# Substitutions in a minibinder against NADH-quinone oxidoreductase subunit C

The target was NADH-quinone oxidoreductase subunit C from Candidatus Bathyarchaeota archaeon.

Target sequence: MIEVLNSLRDLLGSDLFDFYRDRYGRYYLLTKAERILDVVGLIVKFDGRFIALSANDLGSLGFELIYHFDFSGFGEPHVVSIKVRVSRENPVIKSIVNIVEAANWAEREIMELMGVKFEGHPDPRRLFLPYAWPKEEVA

Starting binder sequence: HDDEVDELERVVRRFTDEEEAEYVAERARRLQEALERAERKGDDGDEEAEEDILIIEFLFEQLEDAPPAAFHYVLRRIDRFLQ

In silico complex, binder last:
Amino acid sequence: MIEVLNSLRDLLGSDLFDFYRDRYGRYYLLTKAERILDVVGLIVKFDGRFIALSANDLGSLGFELIYHFDFSGFGEPHVVSIKVRVSRENPVIKSIVNIVEAANWAEREIMELMGVKFEGHPDPRRLFLPYAWPKEEVA
Amino acid sequence: HDDEVDELERVVRRFTDEEEAEYVAERARRLQEALERAERKGDDGDEEAEEDILIIEFLFEQLEDAPPAAFHYVLRRIDRFLQ
């Protein structure tokens, strides 16, 4: 675990804007959206597994994307989460699917729900929902 | 004294309000004590202590280099780490 954290700190240098551990022992790093491929590439070299991609709407501050990875190859799960932010006016980030195919559906879901564009996504088509968006039905 | 004392002086010099400077100096002192404890445990092979050192080093860098707008956020991170 220490080797992964050291390597991420060294990779990012001054682009590491926040670094902390929560009360459950999960690590979080905040960096530039432009560094996402560099970070994910390093995580995969350490055999990190993609768990999930989540997103928070920060209002006028834009969107925060959180990429969750697990390093359980040493018998105990260790979670490292990479946070990046994109502006509301230009909500664009490079897709990680060419490095981590498991992120495919998560990126499509975030694009559909929040309008974030994932550049280079192999299938940018929107997910189909069984029903129309609830707002039309309720109105 | 060593580089750790010099770093405390740099952090305190960023403040013109004497109360604010004292508040920051107290946090930096507690963070330095936590670093010393983690270094002793890391010498004994405690991996969690080695990870603590990385976080503490990051927090000291932020105290030195963070822009004024982010400074109160850095102090909150220090307080949470020291809990």
């Amino acid at each position: 675990m220490i080797e992964v954290l050291n390597s991420l700190r060294d990779l990012l240098g001054s682009d590491l804007f926040d670094f902390y551990r929560d009360r459950y022992g999960r690590y979080y790093l905040l960096t530039k959206a432009e560094r996402i491929l560099d970070v994910v590439g390093l995580i995969v070299k350490f055999d990190g597994r993609f768990i999930a991609l989540s997103a928070n709407d920060l209002g006028s501050l834009g969107f925060e994307l959180i990429y969750h990875f697990d390093f359980s190859g040493f018998g105990e799960p260790h979670v490292v989460s990479i946070k990046v932010r994109v502006s509301r006016e230009n909500p664009v980030i490079k897709s990680i699917v060419n490095i981590v195919e498991a992120a495919n559906w998560a990126e499509r879901e975030i694009m559909e729900l929040m309008g974030v564009k994932f550049e280079g996504h192999p299938d940018p088509r929107r997910l189909f929902l069984p029903y129309a968006w609830p707002k039309e039905e309720v109105a | 004294h060593d580089d750790e004392v010099d770093e405390l002086e740099r952090v305190v010099r960023r403040f013109t309000d004497e109360e604010e400077a004292e508040y920051v100096a107290e946090r930096a002192r507690r963070l330095q004590e936590a670093l010393e404890r983690a270094e002793r445990k890391g010498d004994d092979g405690d991996e969690e202590a080695e990870e603590d050192i990385l976080i503490i080093e990051f927090l000291f860098e932020q105290l030195e280099d963070a822009p004024p707008a982010a400074f109160h956020y850095v102090l909150r991170r220090i307080d949470r780490f020291l809990q």

All structures and outcomes here were computed, and none was measured.

## 1. F58->V

Variant F58->V was predicted to be strongly unfavorable for binding. On binder helix 3, F58 had rested against target L16, F17, D18 and F19. With valine, no reliable bound arrangement emerged, suggesting that this largely hydrophobic patch needed the broad aromatic ring.

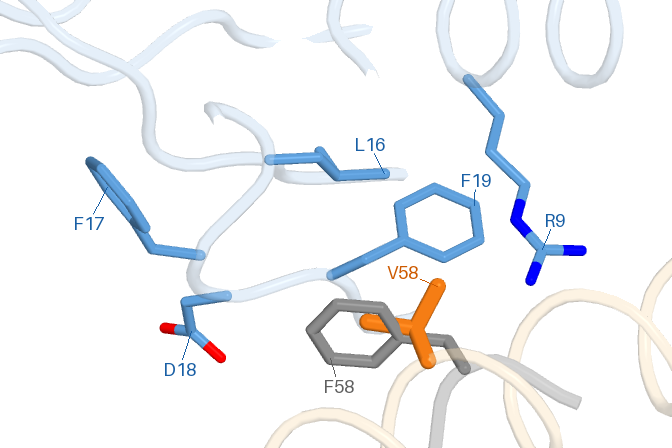
F58->V with target R9 and L16 to F19, showing the old side chain in gray, the new one in orange and target residues in blue. Each close-up shows one of several predicted models, with close polar atoms joined by dashes; the description keeps to bonds found in a majority of the models.

## 2. Q62->N

The Q62->N variant was compared with the parent sequence, and its predicted binding was worse. Q62, on helix 3, had grazed target L16 and F17. Asparagine offered the same amide on a shorter side chain and kept no lasting contact, probably for lack of reach.

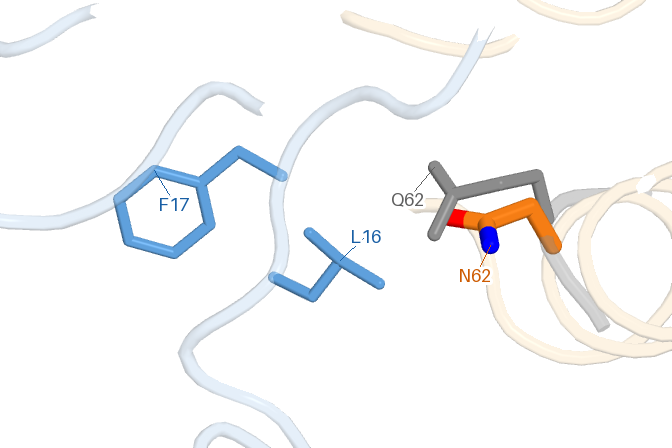
Q62->N with target L16 and F17.

## 3. E51->R

Computationally, the binder carrying E51->R bound far less well than the parent sequence. E51, on helix 3, had lain against target M1, I2, L5 and Y27 and hydrogen-bonded to Y27. Arginine kept the L5 and Y27 interactions but lost M1 and I2, and the binder shifted. A long, positive side chain seemed a poor fit here.

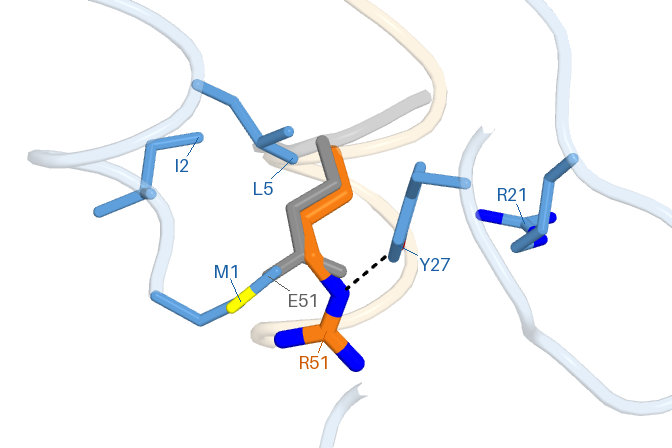
E51->R with target M1, I2, L5, R21 and Y27.

## 4. D65->R/Y73->V/R77->Q

With D65->R/Y73->V/R77->Q in place, the binder outperformed the parent sequence in predicted binding and became the new parent. On helix 3, R65 brushed target S14, where D65 had made no lasting contact. On helix 4, V73 gave up the tyrosine's packing and hydrogen bond with target D18. R77 had formed a salt bridge with D18 and leaned on target Y20; Q77 instead packed against D18 and hydrogen-bonded to both it and the target F17 backbone.

Elsewhere, binder E48 gained packing and a salt bridge with target R21, while binder I55 traded R21 for Y20. No single substitution could be credited with the improvement.

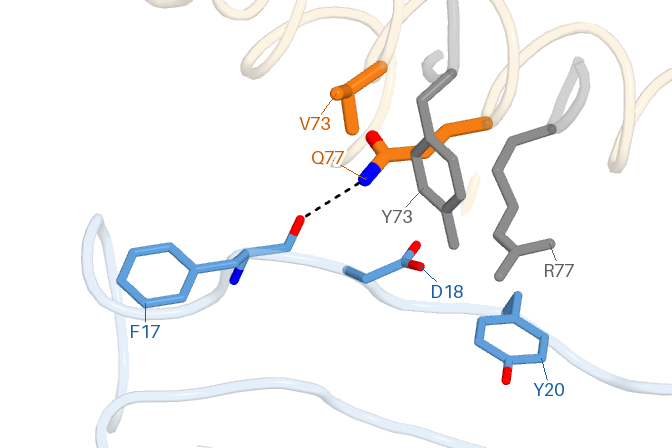
R77->Q and Y73->V with target F17, D18 and Y20.

## 5. E48->L

Binding was modelled for E48->L, which hurt it badly. E48, on helix 3, had lain against target R21 and paired with its positive charge. Leucine could not form that salt bridge, a plausible reason why the variant found no dependable placement on the target.

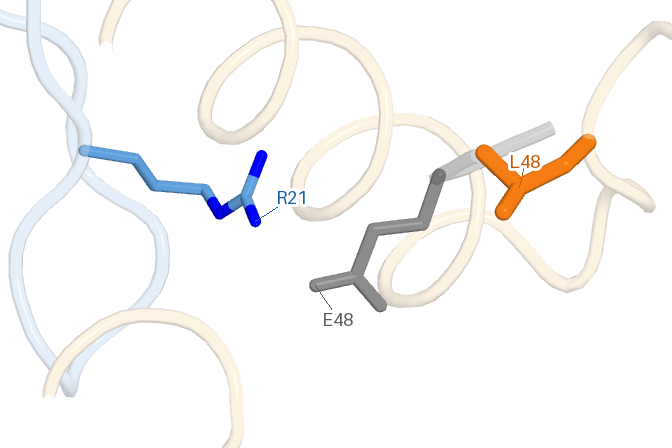
E48->L with target R21, the variant overlaid on the parent's pose.

## 6. A28->T

Variant A28->T was predicted to be about neutral for binding. Neither alanine nor threonine at this helix 2 position stayed in contact with the target, so the added hydroxyl had no partner there. The parent kept A28.

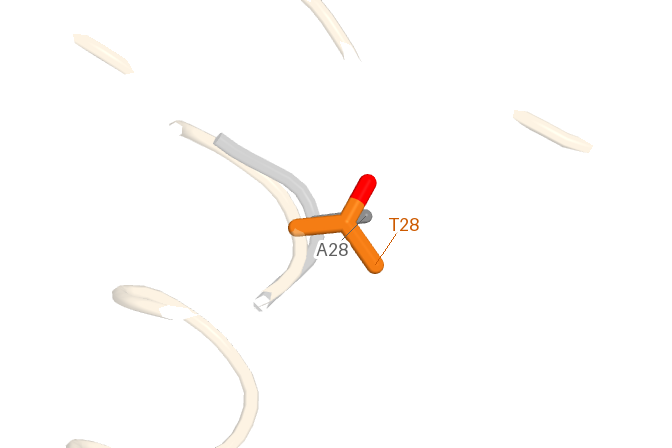
A28->T, with no target residue close enough to draw.

## 7. R30->K/E33->P/F58->V

The R30->K/E33->P/F58->V variant was set against the parent sequence, and its computed binding was far worse. R30 and E33, on helix 2, had made no lasting target contact, and the variant had no reliable bound position. Proline may have disturbed the helix, but F58->V alone had already caused a large loss.

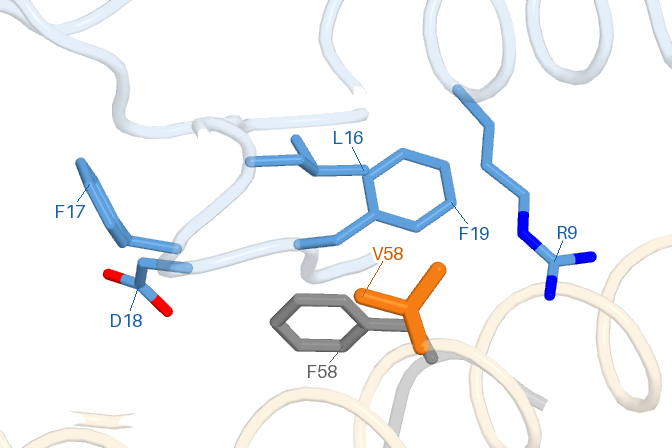
F58->V with target R9 and L16 to F19.

## 8. Q77->H

Computationally, the binder carrying Q77->H bound less well than the parent sequence. Histidine still touched target D18 but lost the hydrogen bonds to D18 and the target F17 backbone, and a new contact between binder E51 and target M1 did not compensate. The rigid ring probably could not position its polar groups as glutamine had.

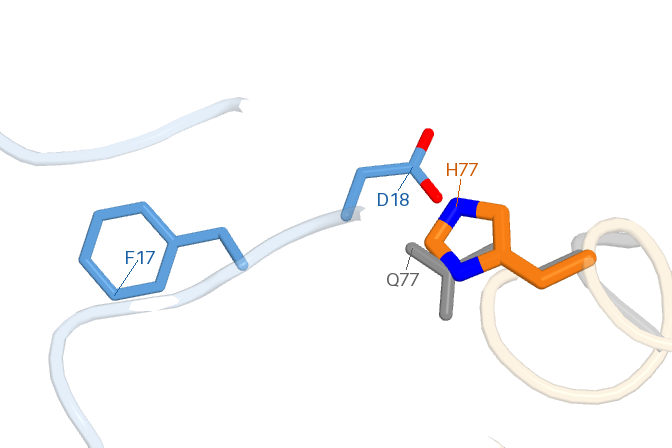
Q77->H with target F17 and D18.

## 9. E51->Q

With E51->Q in place, the binder roughly matched the parent sequence in predicted binding. Like glutamate, glutamine lay against target I2, L5 and Y27 and hydrogen-bonded to Y27, so the negative charge appeared dispensable. The substitution was not carried forward.

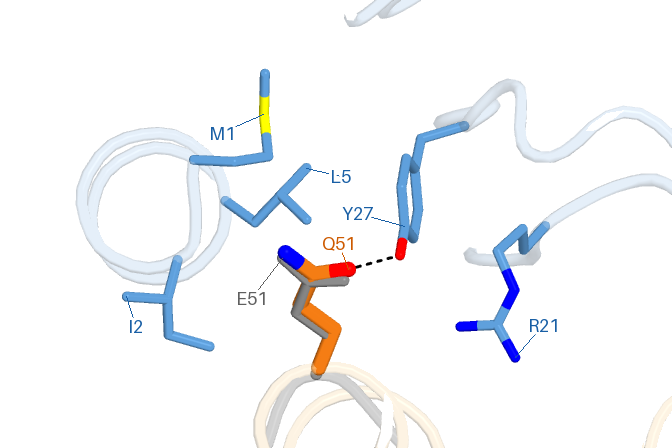
E51->Q with target M1, I2, L5, R21 and Y27.

## 10. F58->V

Binding was modelled for F58->V in the current parent, and it suffered greatly. Valine touched target R9, L16 and F19 but lost F17 and D18. Binder L54 gained contact with R9, binder E61 formed a salt bridge with it, and binder I55 switched from target Y20 to R21. These adjustments apparently could not replace the ring.

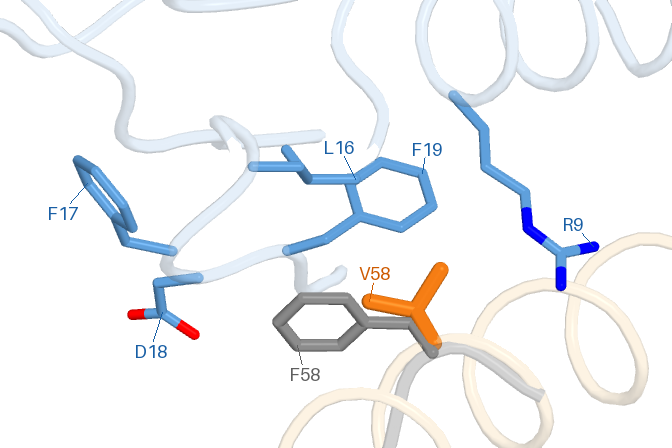
F58->V with target R9 and L16 to F19.

## 11. F58->I

Variant F58->I was predicted to be highly unfavorable for binding, and no trustworthy complex emerged. Isoleucine is larger than valine but is also branched near the backbone and lacks a flat face. Hydrophobicity alone seemed insufficient to cover target L16 through F19.

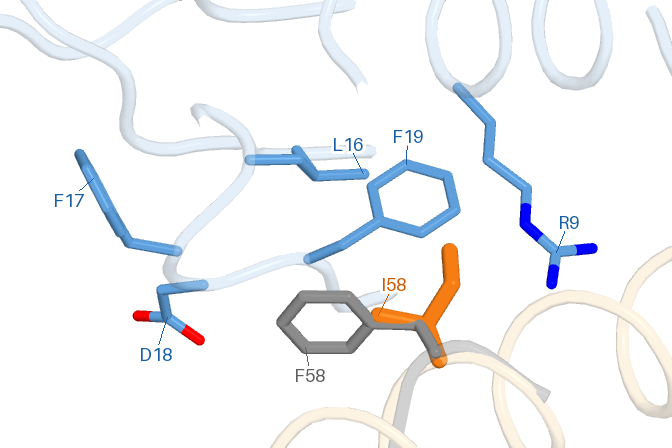
F58->I with target R9 and L16 to F19.

## 12. Q77->F

The Q77->F variant was compared with the parent sequence, and its predicted binding was far worse, with no reliable placement on the target. Phenylalanine could supply neither of glutamine's hydrogen bonds to target D18 and the F17 backbone. As with histidine, a ring appeared ill-suited to this polar site.

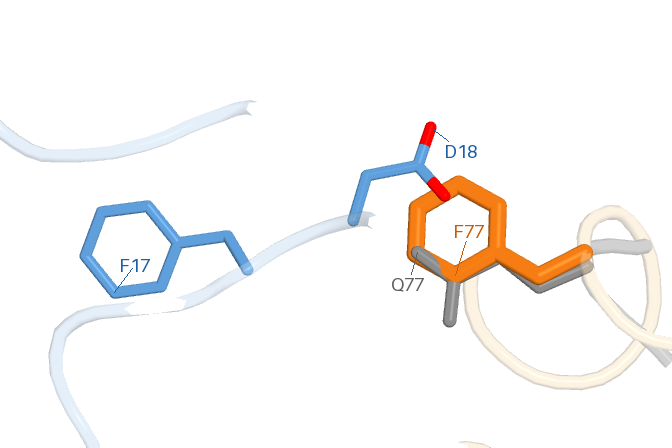
Q77->F with target F17 and D18.

## 13. E51->R

Computationally, the binder carrying E51->R bound far less well than the current parent. Glutamate had contacted target I2, L5 and Y27, whereas the arginine variant found no dependable bound arrangement. Since neutral glutamine had been tolerated, the likely problem was added bulk or positive charge near target R21.

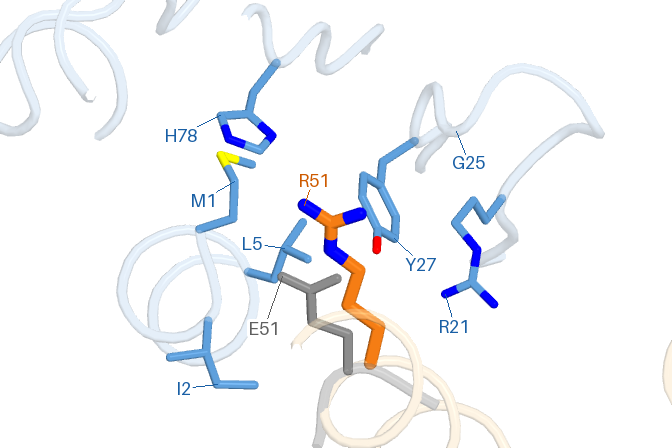
E51->R with target M1, I2, L5, R21 and Y27, the variant overlaid on the parent's pose.

## 14. E48->L/E51->A/F58->V

With E48->L/E51->A/F58->V in place, the binder fell far short of the parent sequence in predicted binding. L48 touched target R21 without a salt bridge, A51 kept only packing against target Y27, and V58 lost target F17 and D18 while gaining R9. Binder E61 paired with R9, and binder Q62 moved its hydrogen bond from the target backbone at F17 to L16.

E48->L and F58->V had each been very damaging alone, so this variant said little about alanine at 51.

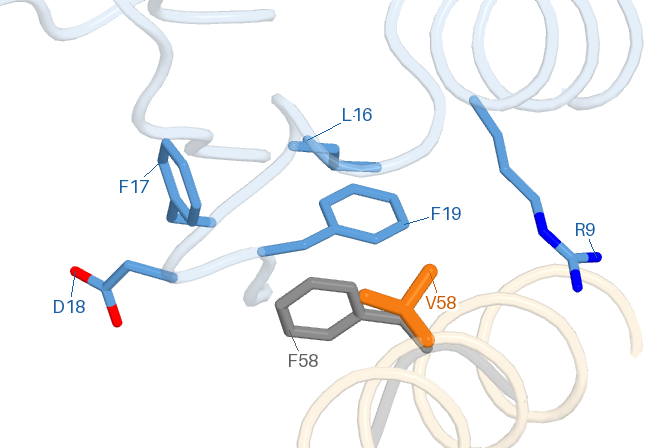
F58->V with target R9 and L16 to F19.

## 15. E50->Q

Binding was modelled for E50->Q, which helped it, and the variant became the new parent. On helix 3, both glutamate and glutamine only grazed target I2, while binder L54 gained contact with target R9. Removing a charge from this acidic helix may have been useful, but the contacts offered no clear explanation.

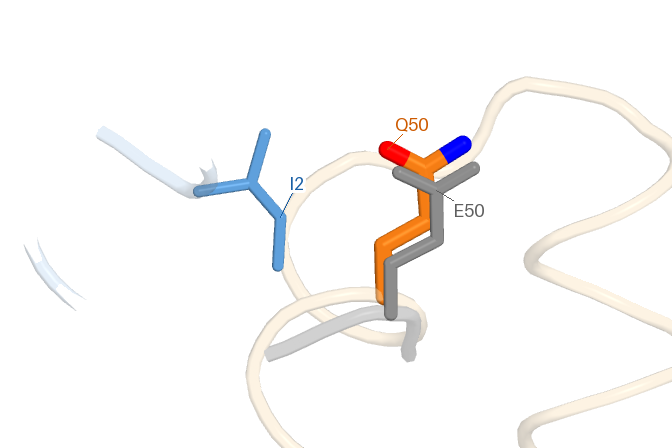
E50->Q with target I2.

## 16. D52->L/F58->A/Q77->M

Variant D52->L/F58->A/Q77->M was predicted to be strongly unfavorable for binding and yielded no reliable complex. It removed the helix 3 carboxylate that had paired with target R21, the ring over target L16 through F19, and the amide that had hydrogen-bonded to target F17 and D18. Their separate costs could not be distinguished.

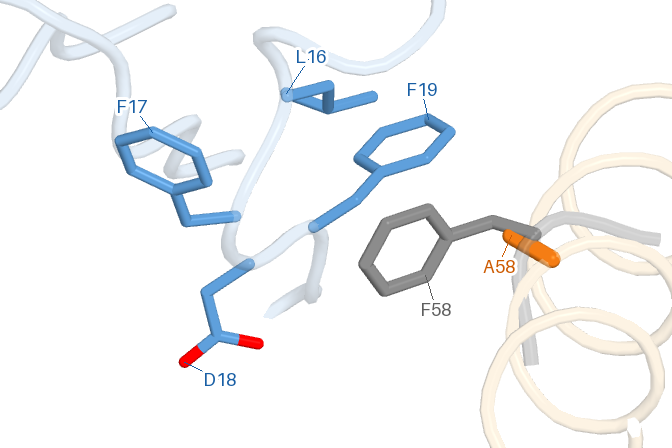
F58->A with target L16 to F19, the variant overlaid on the parent's pose.

## 17. E51->A

The E51->A variant was set against the parent sequence, and its computed binding was better, so it was kept. Alanine still touched target Y27 but gave up the hydrogen bond and the contacts with target I2 and L5; binder L54 also lost I2. These losses did not explain the gain. A small side chain may have spared the cost of burying a polar group, consistent with glutamine making little difference and arginine doing harm.

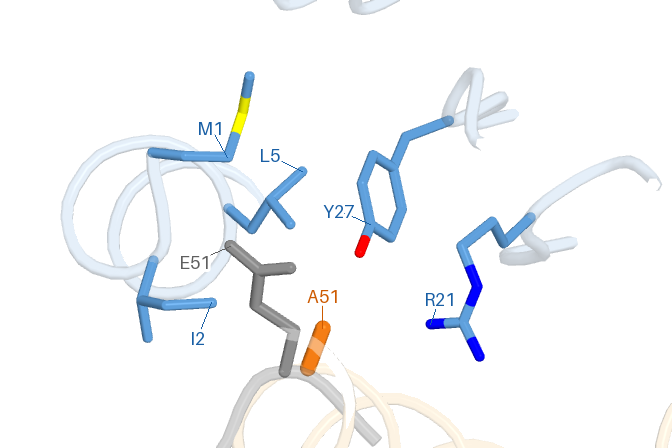
E51->A with target M1, I2, L5, R21 and Y27.

## The final design

The best design carried E50->Q/E51->A/D65->R/Y73->V/R77->Q. It was predicted to bind far better than the starting binder, and its interface was modelled with confidence.

Final binder sequence: HDDEVDELERVVRRFTDEEEAEYVAERARRLQEALERAERKGDDGDEEAQADILIIEFLFEQLERAPPAAFHVVLRQIDRFLQ

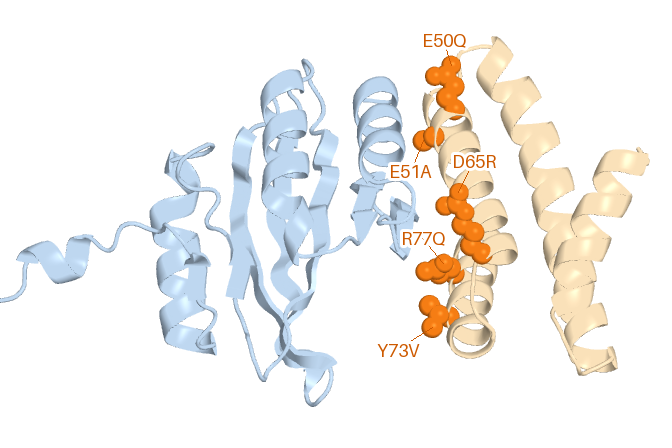
The final complex, with the target in pale blue, the binder in pale orange and side chains that differ from the start as orange spheres.

## What the predictions favored at this target

Binder helix 3 carried most of the interface. The predictions favored the aromatic F58 over target L16 through F19. Beside it, hydrophobic L54 covered target L5, N6, R9 and F19, and I55 met target F19 and Y20, although neither binder position was varied.

Acidic binder residues faced the target's arginines: E57 paired with R9 and D52 with R21. E48 was also preferred to leucine beside R21, though it retained only packing in the final model. Near target I2 and Y27, the predictions favored neutral Q50 and small A51.

Glutamine suited binder positions 62 and 77, both of which hydrogen-bonded to the target F17 backbone. Q77 also engaged target D18, as did binder R80, which formed a salt bridge with it and rested against target Y20.

The changes to avoid, by these predictions, were smaller aliphatic residues at binder position 58, arginine at 51, leucine at 48, a shorter amide at 62, and histidine or phenylalanine at 77.